# Side-chain swaps in a minibinder against a DUF952 protein

The target is a bacterial DUF952 domain-containing protein, and the sequence here may cover just one domain of it. The site is mostly loops, plus a short helical stretch and part of a strand, and it mixes acidic side chains with hydrophobic and aromatic ones.

Target sequence: MSDRIIYHITSAQEWDLAQSQGEYEPRQFAAEGFIHCSHAHQLEAVMKRFFQGQTDLVVLEINSAALKCDVIEENLEGGAELYPHIYGKLPLDAVIDCKYF

Starting minibinder, 84 residues: MSLEEAKEDFAEKLDFIFEEGRETFRKNPKILPYGRRRFMYMFYNSMYFYEEQGISEEDFEELAEKFERRADRVIEELAEEAAR

This is the structural model for those sequences.
């Protein structure tokens, strides 16, 4: 059950835009082709590594079982852990909660 | 490490990226349309370490072009395999 829940960190600005458009496509999706996600225990490290000093962040809680595209656990950056990657756009009905920071 | 050692080490890293990619795309053929972008993402993430070792921006641009062409060939091969 909990292994179906994954998390994505974005900006309040991008999340507001997504809600107005009806789907979430982060700025780098066109160039990268996937959405970076984390398991719950990985969030603190990702926040420190990639989002230090940034404000107005939103953490999206995603039900990966609601996705029709592939979600693959993989290491694309050369670290020690595998992270979930969503290979497709994120429909809003897969987002079950969001928390502003 | 020396510049020549860094270039050889980077080449080995790039070969590994293609072998990992082949394994992943064979297991997950539906993500193959994202394959080129995935390969290039891994290339640029690897590049930062080797930039510190003295490989020039010009050399990186040449390597990126060669890597991209090889990535296109690998993806074409995998698409043909999946179609059989």
């Amino acid at each position: 059950m909990s292994d179906r829940i994954i998390y994505h960190i974005t900006s309040a600005q991008e999340w507001d835009l997504a809600q107005s458009q009806g789907e979430y496509e982060p700025r780098q999706f066109a160039a990268e082709g996937f959405i970076h996600c984390s398991h719950a225990h990985q969030l603190e490290a990702v926040m420190k590594r990639f989002f230090q000093g940034q404000t107005d962040l939103v953490v999206l809680e995603i039900n990966s079982a609601a996705l029709k595209c592939d979600v693959i656990e993989e290491n694309l950056e050369g670290g020690a852990e595998l992270y979930p990657h969503i290979y497709g756009k994120l429909p809003l009905d897969a987002v079950i909660d969001c928390k502003y920071f | 490490m020396s510049l020549e050692e860094a270039k050889e080490d980077f080449a080995e890293k790039l070969d590994f990226i293609f072998e990992e990619g082949r394994e992943t795309f064979r297991k997950n053929p539906k993500i193959l349309p994202y394959g080129r972008r995935r390969f290039m993402y891994m290339f640029y993430n690897s590049m930062y370490f080797y930039e510190e070792q003295g490989i020039s921006e010009e050399d990186f641009e040449e390597l990126a072009e060669k890597f991209e062409r090889r990535a296109d060939r690998v993806i074409e091969e995998l698409a043909e395999e999946a179609a059989r």

The binder starts with its second helix lying across target residues including Glu32, Gly33, Asp70, Ile72, Glu74, Leu76, Glu77 and Tyr87. All structures and binding outcomes here are computed, not measured. Each variant is made from and compared with the parent sequence, meaning the best design so far.

## 1. p.Tyr34Leu

My read of the prediction for p.Tyr34Leu: probably a large loss in affinity. Binder Tyr34 rests against target Gly33 and Tyr87, and with leucine there the binder has no reliable placement. A flat ring can cover the backbone exposed at a glycine while reaching a neighbouring aromatic, which a shorter, branched side chain presumably does less well. The parent sequence stays.

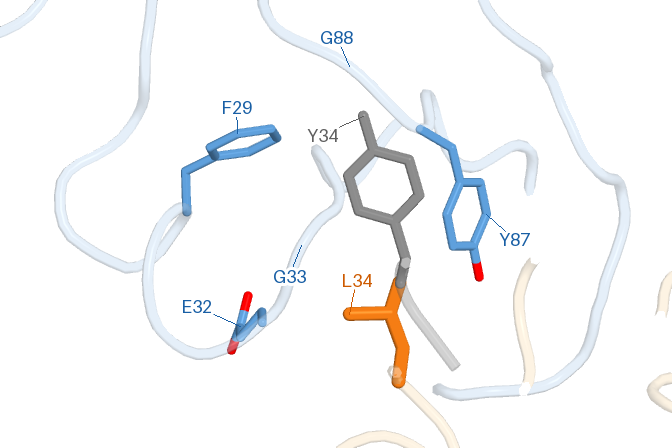
The p.Tyr34Leu swap near target Phe29, Gly33 and Tyr87, with the old side chain gray, the new one orange and target residues blue. Dashes in these pictures mark polar contacts in a single prediction; the description keeps to bonds found in a majority of the models.

## 2. p.Tyr34Glu, p.Arg38Lys and p.Asn45Met

With p.Tyr34Glu, p.Arg38Lys and p.Asn45Met, the binder's predicted hold is about unchanged. The pose, however, is different. Binder Glu34 has no stable partner, and Lys38 only grazes target Gln52 and Gly53, whereas Arg38 pairs with target Glu74 in the parent sequence.

Binder position 45 leaves target Glu77 for a largely hydrophobic patch including Leu43, Met47, Val59 and Phe101. That patch may offset the losses, so the tie doesn't show that the original site tolerates these swaps. None is kept.

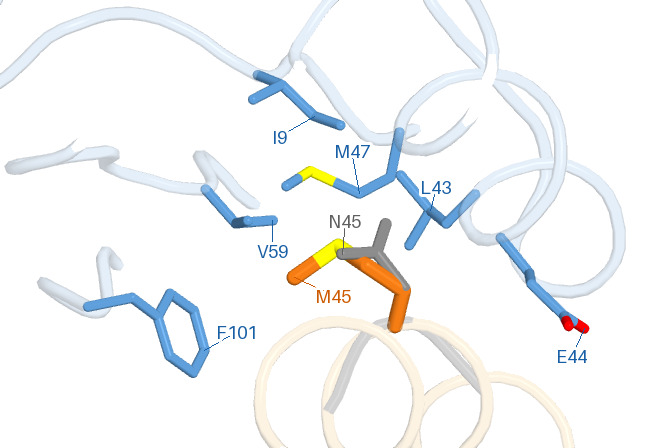
The p.Asn45Met swap near target Leu43, Met47, Val59 and Phe101, with the old binder laid onto the new pose.

## 3. p.Asn28His

According to the structural model, p.Asn28His greatly increases binding. This binder loop position touches target Ile72 both before and after, while nearby binder Lys30 gains a hydrogen bond to the backbone of target Lys68. The histidine ring may fit the isoleucine better and settle the start of helix 2, though the contacts only partly explain so large a gain. This becomes the parent sequence.

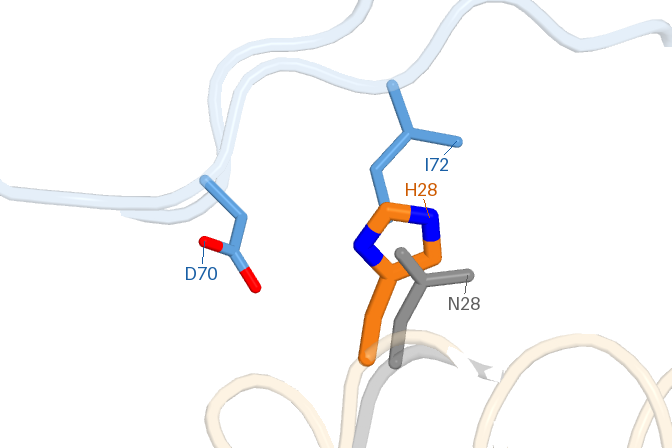
The p.Asn28His swap beside target Asp70 and Ile72.

## 4. p.Ile31Val, p.Arg38Lys and p.Met42Leu

The predicted binding change for p.Ile31Val, p.Arg38Lys and p.Met42Leu is a large decrease. Binder Val31 keeps target Asp70 and Tyr87 but no longer reaches Ile72. Binder Lys38 preserves the salt bridge to target Glu74 and the hydrogen bond to Tyr87, yet loses Leu76, which binder position 42 still touches.

New hydrogen bonds from binder His28 and Asn45 don't rescue the variant. I suspect that these conservative swaps together thin out the packing, and all are dropped.

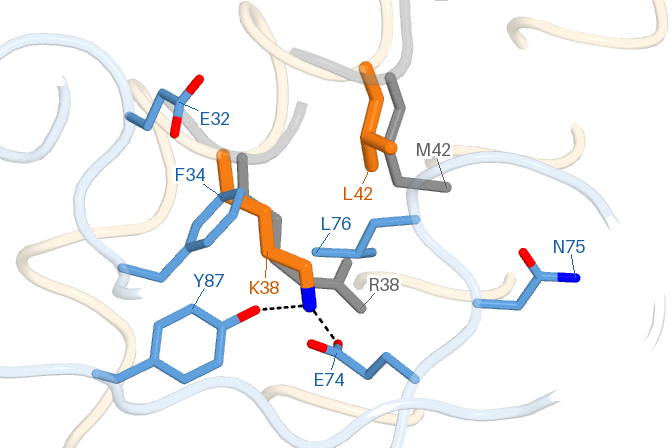
The p.Arg38Lys and p.Met42Leu swaps near target Glu74, Leu76 and Tyr87.

## 5. p.Ile31Leu, p.Tyr34Asn and p.Tyr41Arg

My read on p.Ile31Leu, p.Tyr34Asn and p.Tyr41Arg: probably a steep loss in predicted affinity. No convincing pose emerges. In the parent sequence, binder Tyr41 nestles among target Glu32, Phe34, His36, Leu76 and Glu77, hydrogen bonding to the last. Arginine suits the acids in charge but may not replace the ring. Binder Ile31 and Tyr34, both against target Tyr87, change too, so the blame can't be assigned. Nothing carries forward.

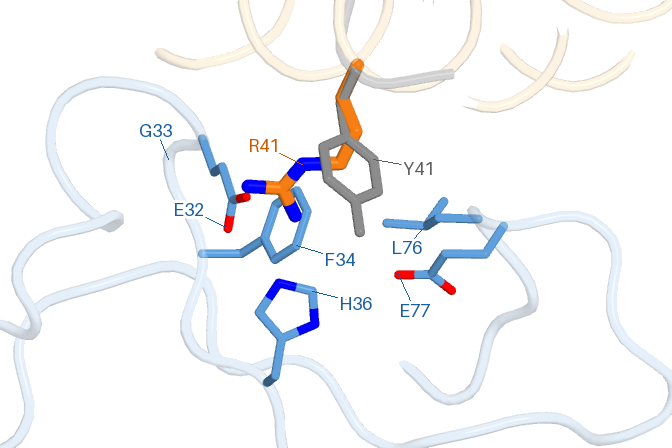
The p.Tyr41Arg swap near target Glu32, Phe34, His36 and Glu77, with the variant laid onto the earlier design's pose.

## 6. p.Phe16Arg, p.Tyr44Arg and p.Asn45Val

With p.Phe16Arg, p.Tyr44Arg and p.Asn45Val, the modelled hold on the target tightens. Binder position 16 remains out of steady contact, Arg44 now brushes target Glu32, and Val45 meets target Glu77 as the asparagine does. Binder Arg38 actually loses its contact with target Leu76. The contacts explain little here, though added positive charge plausibly suits an acidic site. All three swaps enter the parent sequence.

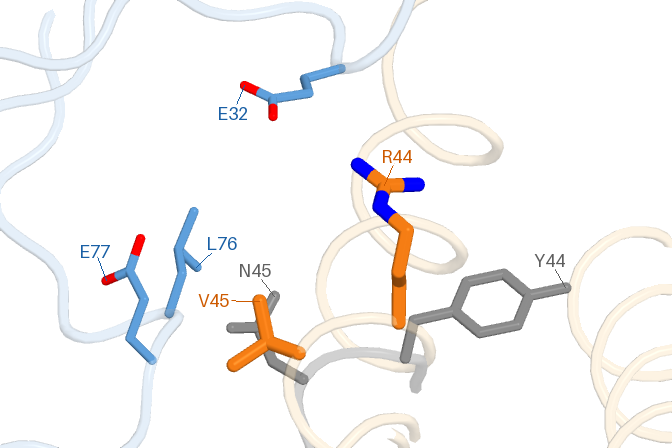
The p.Asn45Val and p.Tyr44Arg swaps near target Glu32, Leu76 and Glu77.

## 7. p.Glu20Asp, p.His28Gly and p.Lys30Met

In the structural model, combining p.Glu20Asp, p.His28Gly and p.Lys30Met sharply decreases binding. The binder's placement becomes uncertain. Glycine removes the ring that meets target Ile72 and probably loosens the loop, while methionine removes a positive charge that by now only skims target Asp70. Binder Glu20 has no regular partner to lose, so I suspect the other two swaps more. The parent sequence stands.

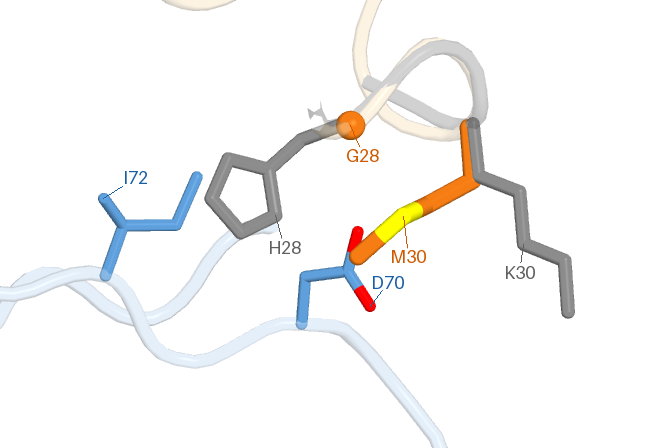
The p.Lys30Met and p.His28Gly swaps near target Asp70 and Ile72, with the variant laid onto the earlier design's pose.

## 8. p.Phe18Leu

For p.Phe18Leu, the computed change in binding is essentially none. Position 18 is on binder helix 1, and neither side chain makes lasting contact with the target. Leucine presumably fills any hydrophobic role in the fold well enough. The swap isn't kept.

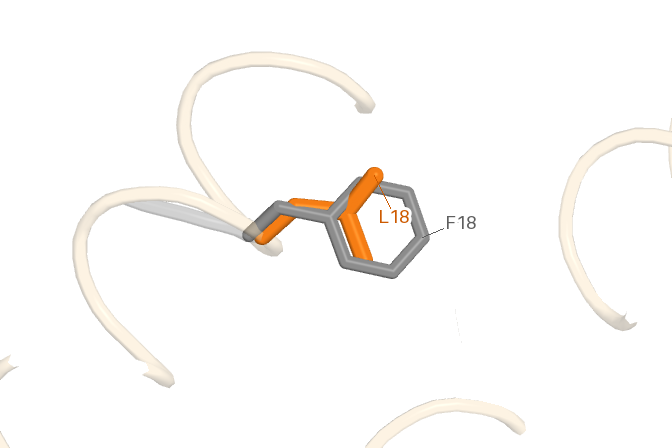
The p.Phe18Leu swap, with no target residue close enough to draw.

## 9. p.Ile31Asn, p.Arg37Met and p.Arg44Lys

I read the prediction for p.Ile31Asn, p.Arg37Met and p.Arg44Lys as a probable large loss in affinity. There is no dependable pose to inspect. Asparagine puts a polar amide where binder Ile31 meets target Asp70, Ile72 and Tyr87, likely a poor match for the latter two. Methionine can't make the side-chain hydrogen bonds open to binder Arg37, which bonds to the target Ala30 backbone, while binder Arg44 has only a glancing contact at stake. All three are discarded.

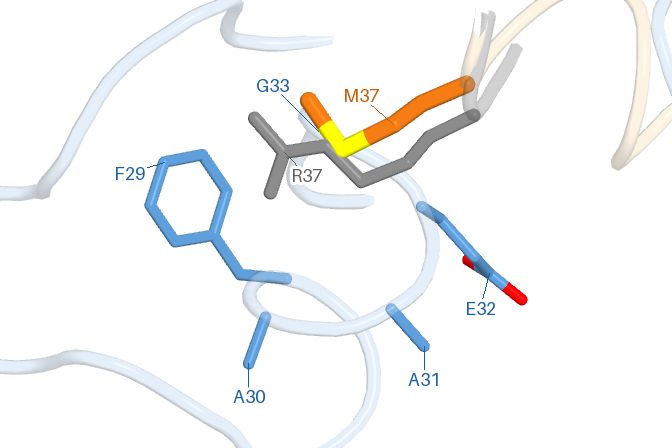
The p.Arg37Met swap beside target Phe29 through Gly33.

## 10. p.Glu19Arg

With p.Glu19Arg, the expected hold stays about the same. This position on binder helix 1 has no consistent target contact with either charge. Making the binder more positive is apparently not enough in itself, even against an acidic site. The parent sequence keeps Glu19.

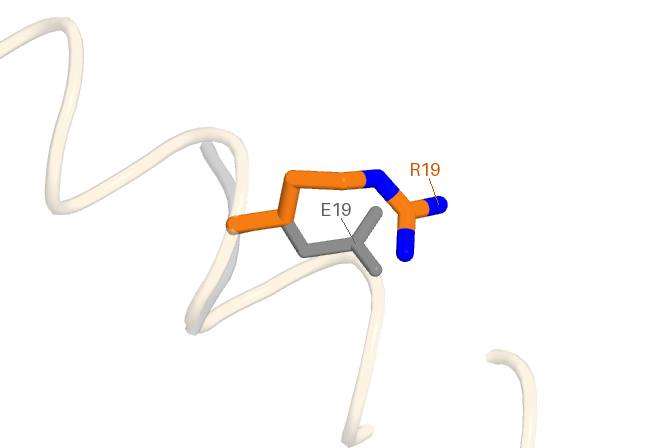
The p.Glu19Arg swap, with no target residue near enough to show.

## 11. p.Glu20Pro, p.Arg37Lys and p.Tyr41Ile

According to the model, p.Glu20Pro, p.Arg37Lys and p.Tyr41Ile together greatly decrease binding. The binder finds no clear docking position. Isoleucine probably can't span the surface that binder Tyr41 covers around target Phe34 and His36, and lysine may alter how position 37 meets target Ala30 through Gly33. Proline could also distort binder helix 1 without touching the target. The variant is set aside.

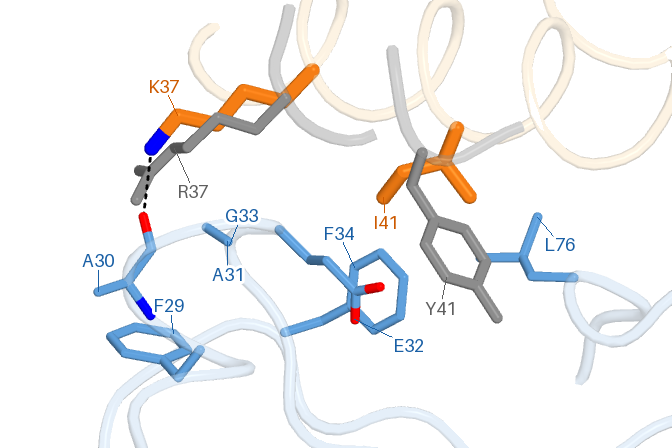
The p.Tyr41Ile and p.Arg37Lys swaps near target Phe29 through Phe34 and Leu76.

## 12. p.Lys30Arg, p.Arg37Pro and p.Met42Gln

The predicted binding change for p.Lys30Arg, p.Arg37Pro and p.Met42Gln is an increase. Binder Arg30 turns a faint contact with target Asp70 into a salt bridge and hydrogen bonds to the target Lys68 backbone. Binder Pro37 gives up the bond to target Ala30 but still sits against Ala31, Glu32 and Gly33. Binder Gln42 keeps the contact with target Leu76.

Elsewhere, binder Arg38 regains target Leu76 and forms a backbone-to-backbone hydrogen bond with target Glu32, and binder Arg44 bonds to the target Ala31 backbone. Proline is usually risky within a helix, but here its compact ring may let the chains approach more closely. No swap can be credited alone, and all three join the parent sequence.

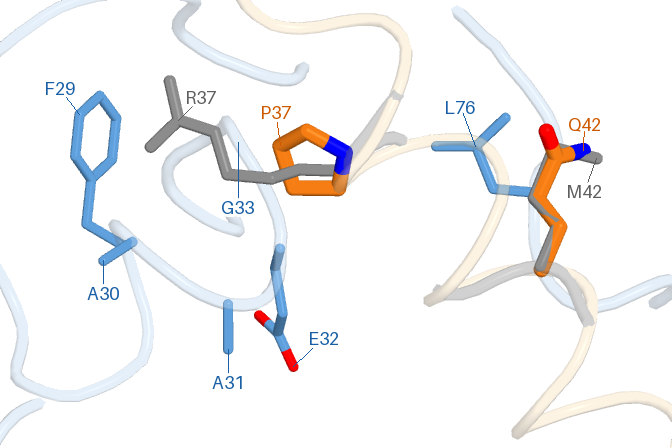
The p.Arg37Pro and p.Met42Gln swaps near target Ala30 through Gly33 and Leu76.

## 13. p.Gln42Phe

My read on p.Gln42Phe: probably a large drop in modelled affinity. Phenylalanine still touches target Leu76, but its neighbours suffer. Binder Arg38 loses target Leu76 and the backbone bond to target Glu32, and binder Val45 loses target Glu77. A hydrophobic ring looks like a natural partner for leucine, yet its bulk seems to wedge the helix away. Gln42 stays.

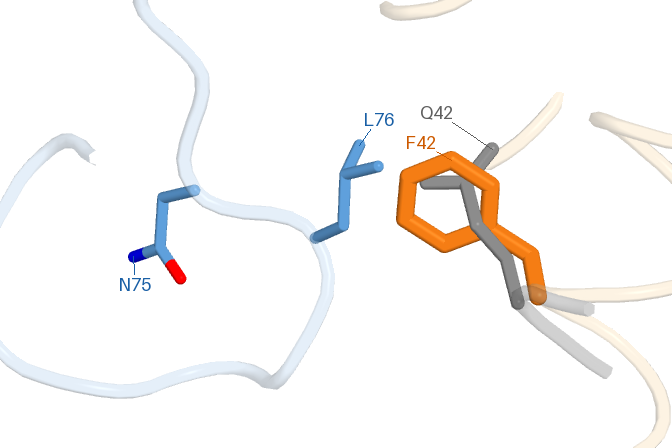
The p.Gln42Phe swap beside target Asn75 and Leu76.

## 14. p.Tyr34Ile, p.Arg38Glu and p.Gln42Met

With p.Tyr34Ile, p.Arg38Glu and p.Gln42Met, the predicted hold loosens drastically. No trustworthy pose remains. Binder Glu38 would put an acid opposite target Glu74 in place of a salt bridge, and Ile34 removes the ring that now covers target Phe29, Gly33 and Tyr87. Methionine occupies position 42 in earlier parent sequences, making it the least likely culprit. None is retained.

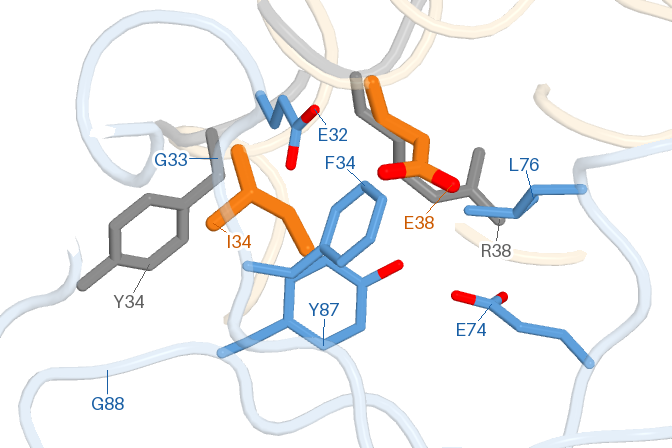
The p.Tyr34Ile and p.Arg38Glu swaps near target Gly33, Glu74 and Tyr87, with the variant laid onto the earlier design's pose.

## 15. p.Val45Ala

According to the structural model, p.Val45Ala leaves binding essentially unaffected. Alanine touches target Glu77 just as valine does, suggesting that valine's extra methyl groups add little at this edge of the interface. The parent sequence keeps Val45.

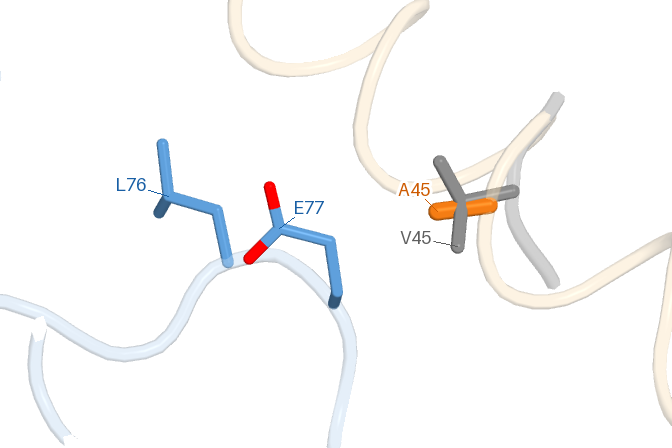
The p.Val45Ala swap beside target Leu76 and Glu77.

## 16. p.Lys13Pro, p.Arg30Pro and p.Tyr41Met

For p.Lys13Pro, p.Arg30Pro and p.Tyr41Met, the computed change is a large decrease in binding. Binder Pro30 forfeits the salt bridge to target Asp70 and the bond to target Lys68. Binder Met41 keeps target Glu32, Phe34 and Leu76 but misses His36 and Glu77, consistent with lacking tyrosine's ring and hydroxyl.

Binder Pro13 loses a faint contact with target Gly78 and may strain helix 1. The bonds from binder Arg38 and Arg44 to the target backbone also vanish. The variant is dropped.

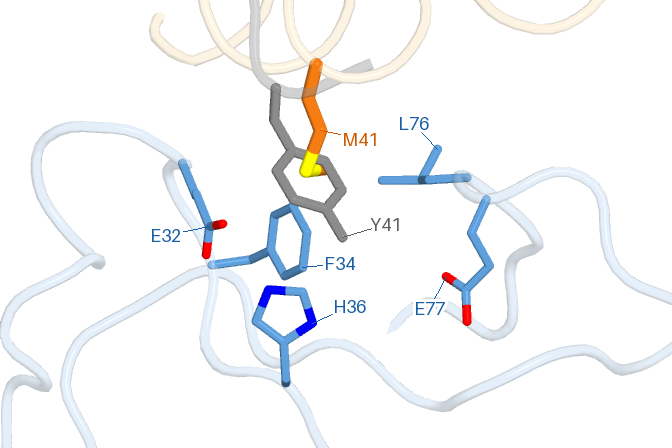
The p.Tyr41Met swap among target Glu32, Phe34, His36, Leu76 and Glu77.

## 17. p.Arg30Tyr, p.Ile31Leu and p.Tyr41Arg

My read of the model for p.Arg30Tyr, p.Ile31Leu and p.Tyr41Arg: probably a major loss in affinity. The binder can't be placed with confidence. Binder Tyr30 cannot form a salt bridge with target Asp70, Leu31 changes the shape facing target Ile72 and Tyr87, and Arg41 removes the ring beside target Phe34 and His36. Any of these could contribute, and the parent sequence stays.

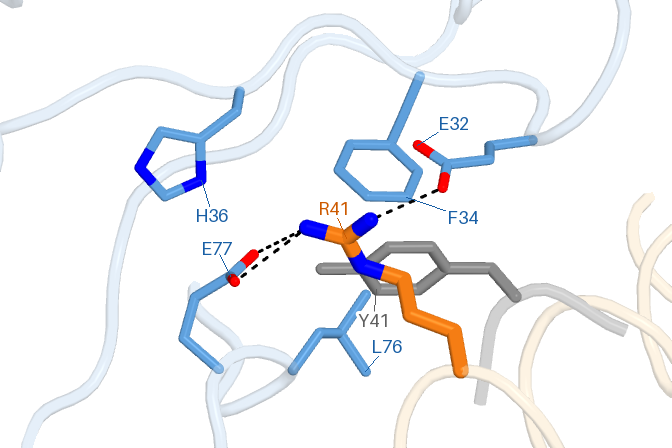
The p.Tyr41Arg swap among target Glu32, Phe34, His36, Leu76 and Glu77.

## What this target wants from a binder

The best design overall is variant 12, predicted to bind far better than the start and with a confidently modelled interface. It carries p.Phe16Arg, p.Asn28His, p.Lys30Arg, p.Arg37Pro, p.Met42Gln, p.Tyr44Arg and p.Asn45Val.

Final sequence: MSLEEAKEDFAEKLDRIFEEGRETFRKHPRILPYGRPRFMYQFRVSMYFYEEQGISEEDFEELAEKFERRADRVIEELAEEAAR

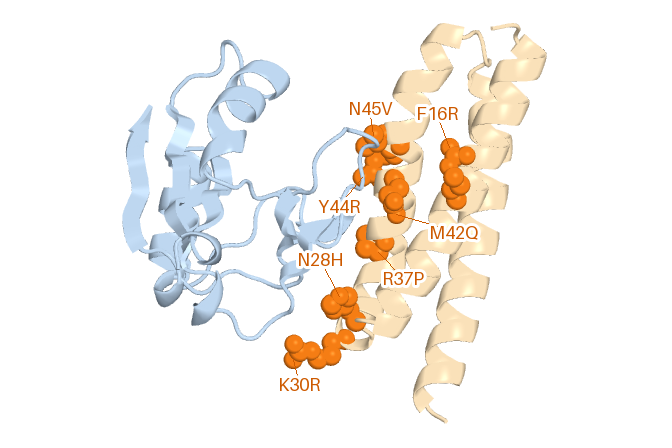
The whole final complex, with the target pale blue, the binder pale orange and side chains that differ from the start as orange spheres.

The predictions favor a binder whose helix 2 lies close against the site. Single swaps give the clearest evidence: histidine over asparagine at binder 28 beside target Ile72, tyrosine over leucine at binder 34 against target Gly33 and Tyr87, and slender glutamine over phenylalanine at binder 42 beside target Leu76.

Combined swaps suggest, less firmly, keeping binder Ile31 against target Ile72 and Tyr87, and binder Tyr41 reaching target His36 and Glu77. They favor arginines with specific partners: binder Arg30 with target Asp70, binder Arg38 with target Glu74, and binder Arg44 with the target Ala31 backbone. Proline fits at binder 37 in this context, and either valine or alanine serves at 45.

The predictions argue against removing either interface tyrosine, shrinking binder Ile31 or making it polar, crowding position 42, or facing target Glu74 with an acid. They give no support for prolines at binder 13, 20 or 30, and show no gain from the swaps at 18 and 19, away from the interface.